Changing a minibinder at the surface of a family 19 glycoside hydrolase

The surface covered by the binder was made mostly of loops, with exposed aromatic and aliphatic side chains bordered by polar and charged ones. It belonged to a glycoside hydrolase family 19 catalytic domain-containing protein, of which the sequence here may be a single domain.

Target: MSPDTLASALQIPLARASLWADPLSAAMALCAIDSPARQAAFLAQCGHECMRFQFLRELWGPTAEQKLYEPFTPKSKALGNTTVGDGFRYRGGGLIQITGRYNYRTMGQKIGVDLEGEPDLISHPDTASLASAQFWADRNFNAYADAGAFLTLSRAINIGNPNSDLTPNGMDDREQLWTSCKAALGVTG

Starting binder: QIKVEEILKLVGKYEVTVTPLPDGDLYKFVNKDDPSDIVYIYNYRDPDTGEYYMKKITEEEAKRLLR

Predicted structure:
Amino acid sequence: MSPDTLASALQIPLARASLWADPLSAAMALCAIDSPARQAAFLAQCGHECMRFQFLRELWGPTAEQKLYEPFTPKSKALGNTTVGDGFRYRGGGLIQITGRYNYRTMGQKIGVDLEGEPDLISHPDTASLASAQFWADRNFNAYADAGAFLTLSRAINIGNPNSDLTPNGMDDREQLWTSCKAALGVTG
Amino acid sequence: QIKVEEILKLVGKYEVTVTPLPDGDLYKFVNKDDPSDIVYIYNYRDPDTGEYYMKKITEEEAKRLLR
């Protein structure tokens, strides 16, 4: 996929697309995101989640919810955060906001990058692209893309439940990006 | 200290570049309609005190962080 195609698909400057086109293309190929329909859905969701590659790490207050990332709360235990400072160190990262020491470690093991020891790597285009494609593959989101089930996919990503009857946050933006990505990649329908 | 929601208000009008640093992230916001309107924000944890900051900083301070 060329930088020009990515820039058109996600409605971003060519200079920004040039940083991400090769990393995203390599990650999609490795994770079987290899049809125009699969790629259009993947790119639209990634573009939405990180504000088109502008925010790759969770902005840290901490807010009241972010304070729960620190030991010892039910949330910190679920995240695998065991040491004071782990909340910030393993805050949301990458295109799909991987959060918590456990998730950084396990994603790092899957993609061959020491994300637990070096969590800032999640912001690098190669690592961010591969982690998001692996996240997609782990959940078999290709099946939703193949079916054109973009609302169901959006519910899985935003709400964590594909069977929810709730409207995902930012659904208007996700749909307009999906339309733009489909047009740029030649997807009919 | 700047709040997260105040940062998010800039996104529609400004182009954002993020530079990861050892203790946090440096954000450069450039107004899409006025390239001389630039805001630098540093979101970090002080390694000596453990305190968290979300600060508007000067261009000079940003340059020192990027050395």

The binder's first helix lay against the target's Met51, Phe55 and Leu59, while its strands reached Gln54, Trp60, Phe88 and their neighbours. Binding was never measured; all structures and outcomes came from a predictive model. Each trial made one change to the parent sequence, meaning the best binder so far, and was compared with it.

Trial 1. In this binder, leucine in place of Val16 reduced predicted binding. The valine, on the first strand, had rested against the target's Gln54 and Phe55 and hydrogen-bonded to Gln54 through its backbone. With leucine, the model could not place the binder reliably, so no new contacts could be read.

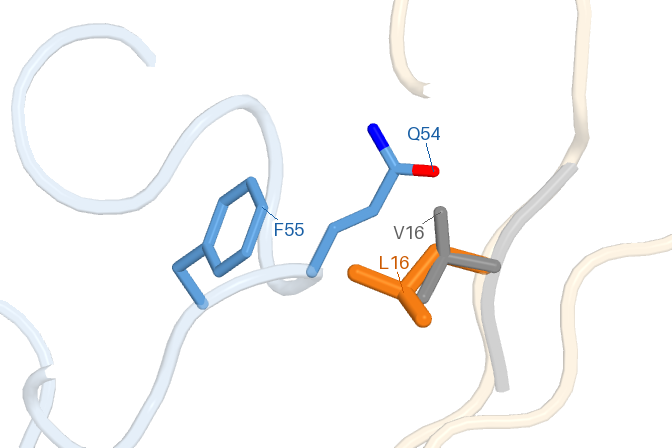
Leucine in place of binder Val16 near target Gln54 and Phe55, with the old side chain gray, the new one orange and target residues blue. Each close-up shows one of several predicted models, with close polar atoms joined by dashes; the description keeps to bonds found in a majority of the models.

Trial 2. Leucine in place of Asp25 likely made a far poorer binder than the parent sequence. From the second strand, the aspartate had lain against the target's Arg57 and formed a salt bridge with its Arg91. The changed binder had no dependable pose, plausibly because leucine offered these arginines no complementary charge.

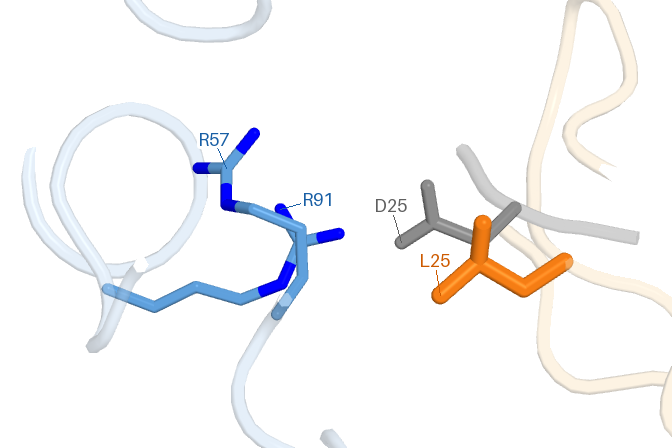
Leucine in place of binder Asp25, with target Arg57 and Arg91.

Trial 3. Isoleucine in place of Val4 was expected to improve binding. Valine, early in the first helix, had touched the target's Leu59; isoleucine kept that contact and also reached its Trp60. The extra carbon probably covered more hydrophobic surface. This design became the parent sequence.

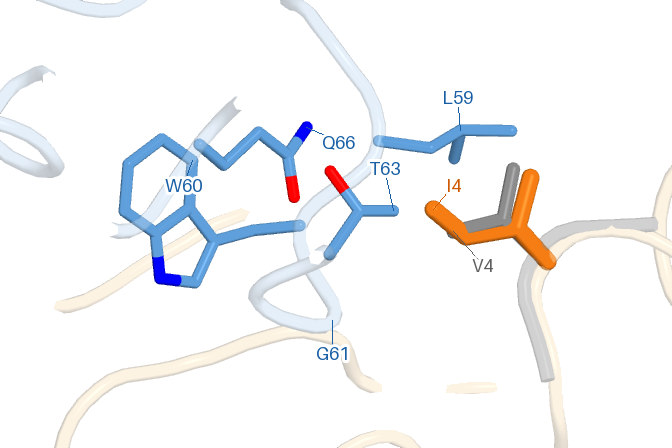
Isoleucine in place of binder Val4, with target Leu59 and Trp60.

Trial 4. Applied to this binder, methionine in place of Gly24 was predicted to be highly detrimental. The glycine, on the second strand, had only grazed the target's Phe88 and Arg91, and methionine left the binding pose uncertain. A long side chain may have crowded the site or disfavored a backbone shape that glycine allowed.

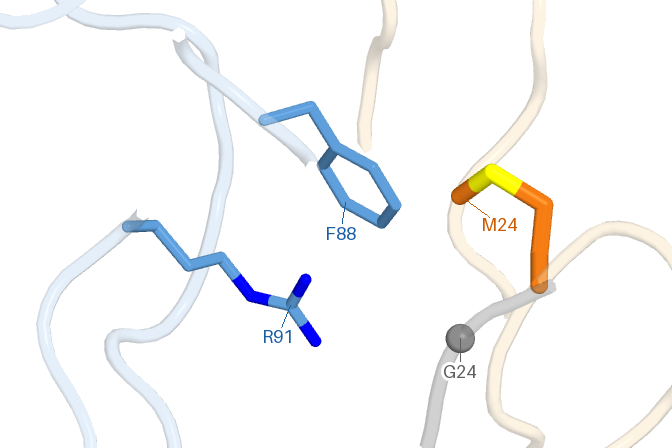
Methionine in place of binder Gly24, with target Phe88 and Arg91.

Trial 5. The next change put phenylalanine in place of Tyr52, and the predicted outcome was a decline. Both rings, on the fourth strand, met the target's Trp60, Pro62 and Phe88, but phenylalanine lacked the hydroxyl that had hydrogen-bonded to its Glu70. Binder Ile4, Pro20 and Asp25 also lost packing contacts, while binder Leu8 gained one with target Met51. A wider shift may therefore have contributed.

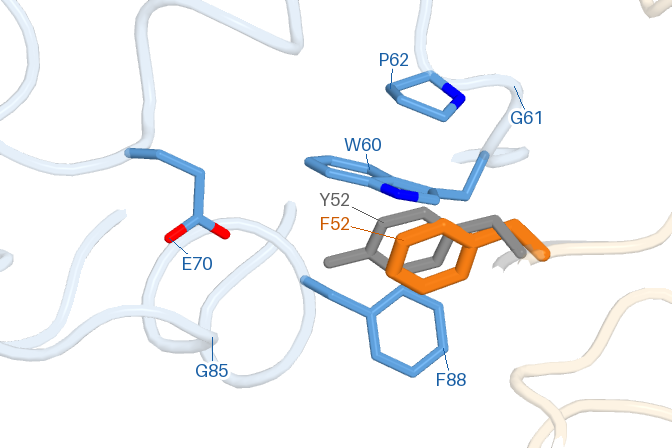
Phenylalanine in place of binder Tyr52, with target Trp60, Pro62, Glu70 and Phe88.

Trial 6. Owing to isoleucine in place of Val11, the modelled complex weakened. Either residue sat against the target's Met51 and Phe55 from the first helix, but binder Tyr52 lost its bond to target Glu70. Valine perhaps already filled the available space.

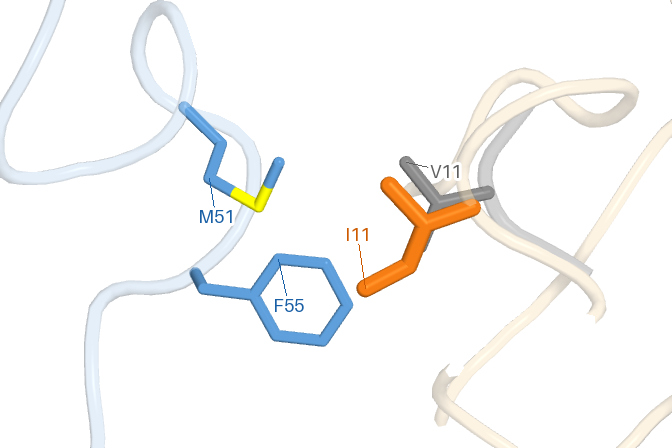
Isoleucine in place of binder Val11, with target Met51 and Phe55.

Trial 7. Glutamate in place of Ile4 lowered predicted binding. It still touched the target's Leu59 but no longer its Trp60, and a new contact between binder Leu8 and target Met51 did not compensate. A carboxylate presumably suited this greasy patch poorly.

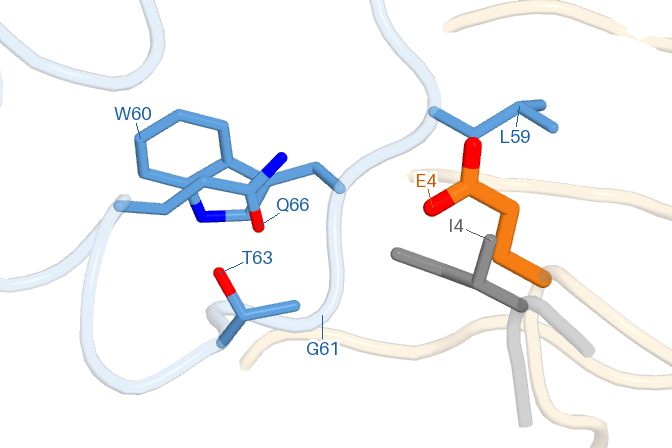
Glutamate in place of binder Ile4, with target Leu59 and Trp60.

Trial 8. Leucine in place of Val16, now tried alongside Ile4, likely gave a poorer binder than the parent sequence. Leucine still lay against the target's Gln54 and Phe55, but the backbone hydrogen bond to Gln54 disappeared. Binder Ile4 lost target Trp60, and binder Phe29 lost target Phe55 as binder Leu8 gained it. The longer side chain may have nudged the strand out of position.

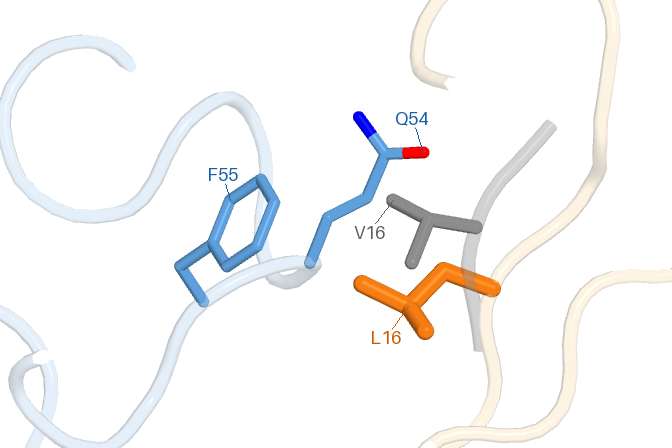
Leucine in place of binder Val16, with target Gln54 and Phe55.

Trial 9. Lysine in place of Val11 was expected to weaken binding greatly. It touched the same target residues, Met51 and Phe55, so the contacts alone did not explain the drop. A long, charged side chain was probably costly in a spot suited to a compact hydrophobic one.

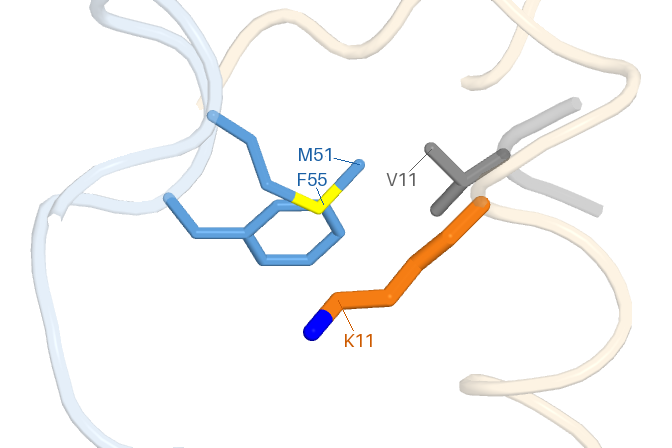
Lysine in place of binder Val11, with target Met51 and Phe55.

Trial 10. Threonine in place of Val18 was predicted to be highly beneficial. Valine, on the first strand, had only brushed the target's Gln54, whereas threonine hydrogen-bonded to that residue's backbone. Threonine has nearly valine's shape, so it probably added a polar anchor without demanding more room. Although binder Tyr52 lost its bond to target Glu70, this design became the parent sequence.

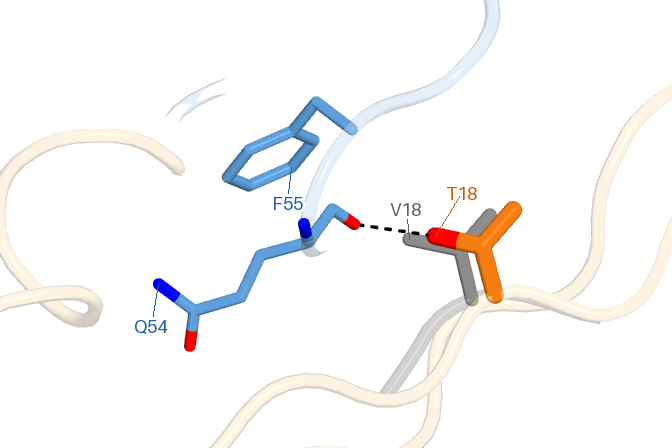
Threonine in place of binder Val18, with target Gln54 and Phe55.

Trial 11. Valine was put in place of Arg45, and the predicted outcome was essentially no change. Both residues leaned on the target's Phe88 from the third strand, suggesting that this contact needed only some carbon surface and no charge. The parent sequence kept arginine.

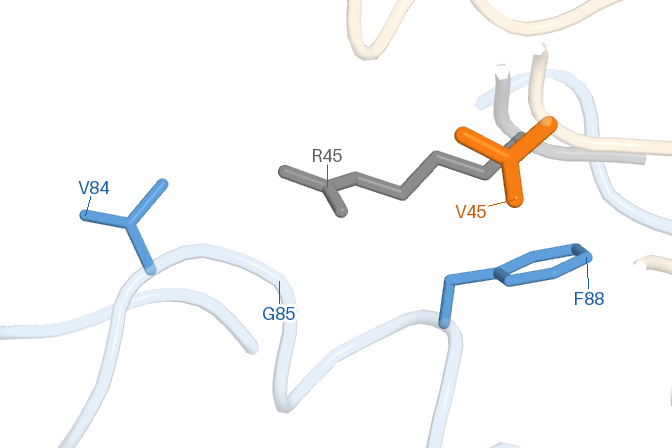
Valine in place of binder Arg45, with target Val84, Gly85 and Phe88.

Trial 12. With glutamate in place of Val16, the modelled complex weakened sharply. Glutamate kept valine's contacts with the target's Gln54 and Phe55 and added a hydrogen bond to the Phe55 backbone, but binder Thr18 lost its bond to the Gln54 backbone. Like leucine, it may have been too long to leave the strand well seated, and it also brought a charge beside an aromatic ring.

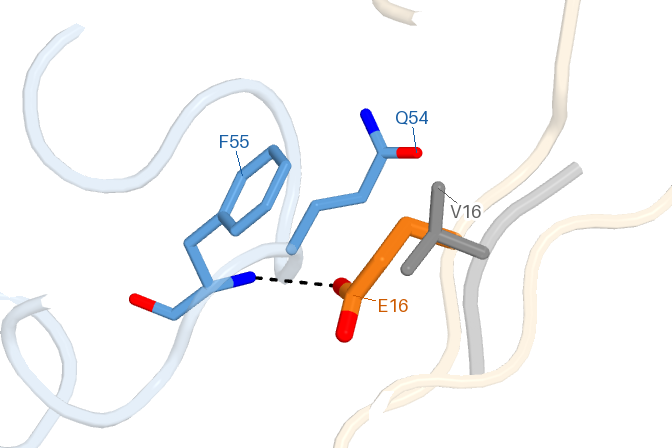
Glutamate in place of binder Val16, with target Gln54 and Phe55.

Trial 13. In this binder, threonine in place of Pro20 hardly altered predicted binding. Proline, on the first strand, had rested on the target's Ser123; threonine hydrogen-bonded to that serine and touched its Asp120. The new bond may merely have replaced bonds to water. Proline was retained.

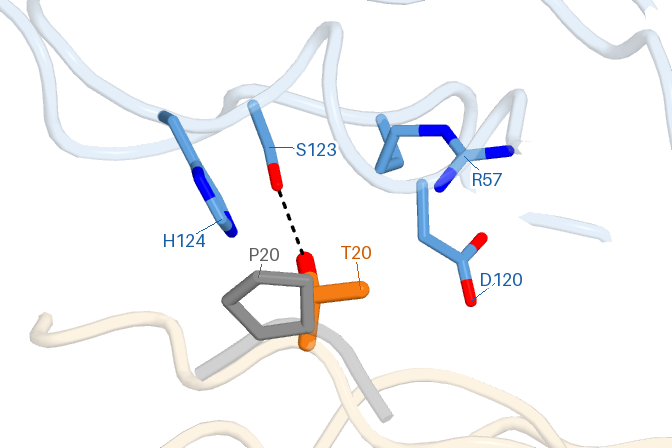
Threonine in place of binder Pro20, with target Asp120 and Ser123.

Trial 14. Tyrosine in place of Leu21 likely left the binder on par with the parent sequence, and was not adopted. Each residue only skimmed the target's Asp120 from the first strand. Binder Tyr52 regained its bond to target Glu70 without evident benefit, which, with trial 10, suggested that this bond was not decisive.

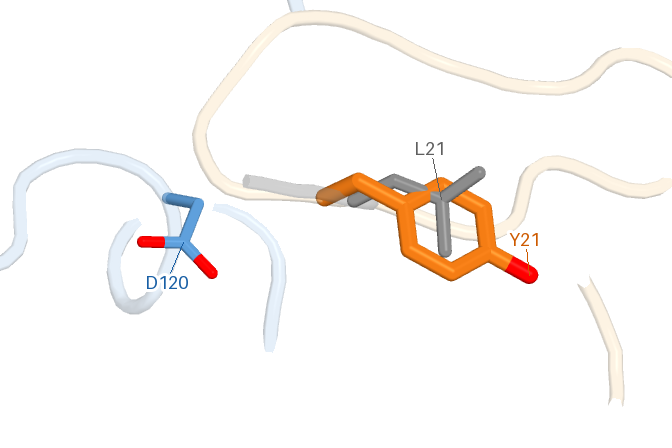
Tyrosine in place of binder Leu21, with target Asp120.

Trial 15. Phenylalanine in place of Tyr27 was expected to leave binding about as it was. Both residues, on the second strand, lay against the target's Phe55 and Leu59, so the ring apparently mattered more than the hydroxyl. Tyrosine stayed.

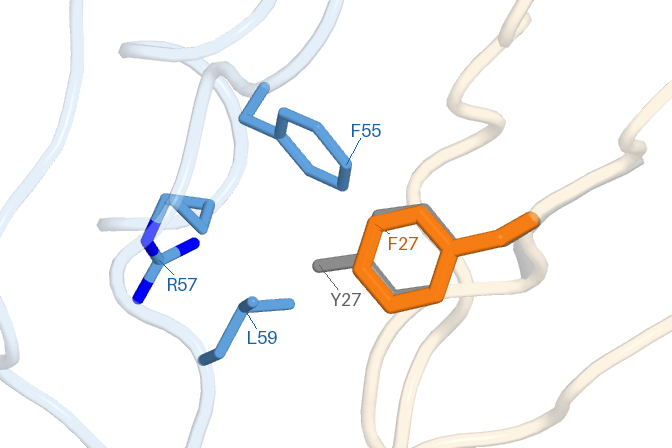
Phenylalanine in place of binder Tyr27, with target Phe55 and Leu59.

Trial 16. Tyrosine in place of Asn43 was predicted to be very damaging to binding. From the third strand, asparagine had nestled against the target's Trp60 and hydrogen-bonded to its backbone. With tyrosine, the model found no trustworthy arrangement. The bulky ring probably could not reproduce the small amide's close approach.

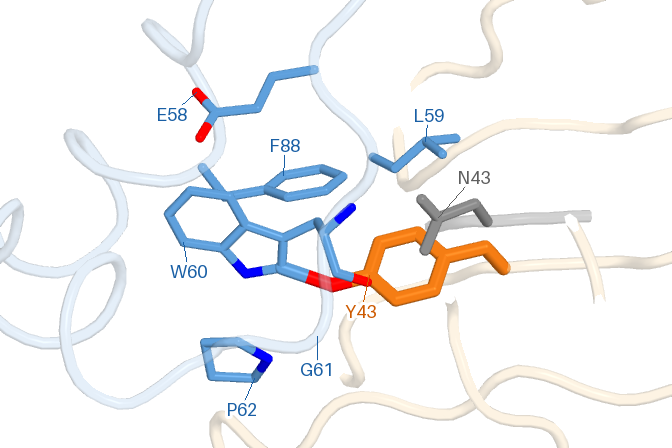
Tyrosine in place of binder Asn43, with target Leu59, Trp60 and Phe88.

Trial 17. Alanine was put in place of Asp23, with no appreciable change in predicted binding. This loop position made only glancing contact with the target's Phe88 before and after, so its charge seemed dispensable. The change was not carried forward.

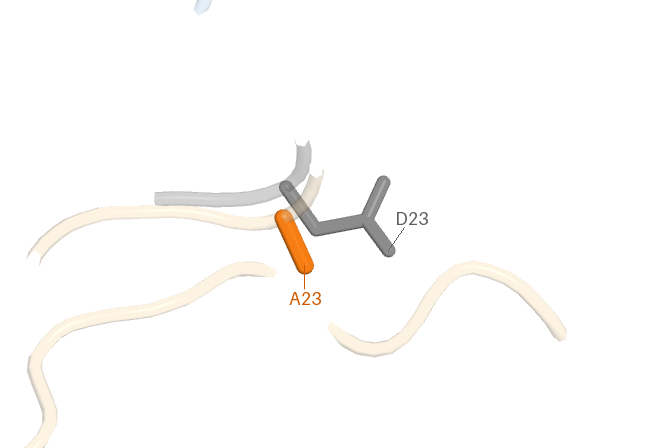
Alanine in place of binder Asp23, with no target residue close enough to be drawn.

Trial 18. With lysine in place of Leu8, the modelled complex held about as before. Leucine, on the first helix, had touched the target's Leu59, while lysine made no lasting contact. It may have turned toward water, leaving other binder residues to cover that leucine. The parent sequence kept Leu8.

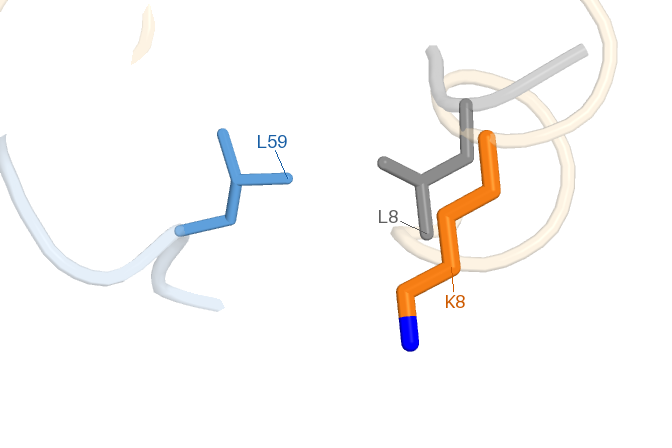
Lysine in place of binder Leu8, with target Leu59.

The best design overall came from trial 10 and carried isoleucine in place of Val4 and threonine in place of Val18. It was predicted to bind far better than the starting binder, with a confidently modelled interface.

Final binder: QIKIEEILKLVGKYEVTTTPLPDGDLYKFVNKDDPSDIVYIYNYRDPDTGEYYMKKITEEEAKRLLR

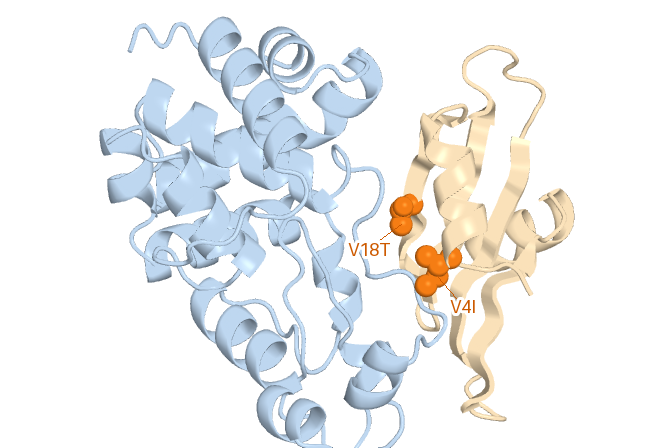
The whole final complex, with the target pale blue, the binder pale orange and the side chains that differ from the start as orange spheres.

For this target, the predictions favored closely fitted hydrophobic side chains over its Met51, Phe55, Leu59 and Trp60. In the binder, that meant isoleucine at position 4, compact valines at 11 and 16, and an aromatic ring at 27. Tyrosine was preferred to phenylalanine at binder position 52, against the target's Trp60, Pro62 and Phe88.

They also favored short polar side chains around that core: binder Thr18 and Asn43 for the backbones of target Gln54 and Trp60, and binder Asp25 for the salt bridge to target Arg91. Binder positions 8, 20, 21, 23 and 45 tolerated the one alternative tried at each. The changes to avoid, according to the predictions, were charge at binder positions 4, 11 and 16, added bulk at 11, 16, 24 and 43, and a hydrophobic replacement for the acid at 25.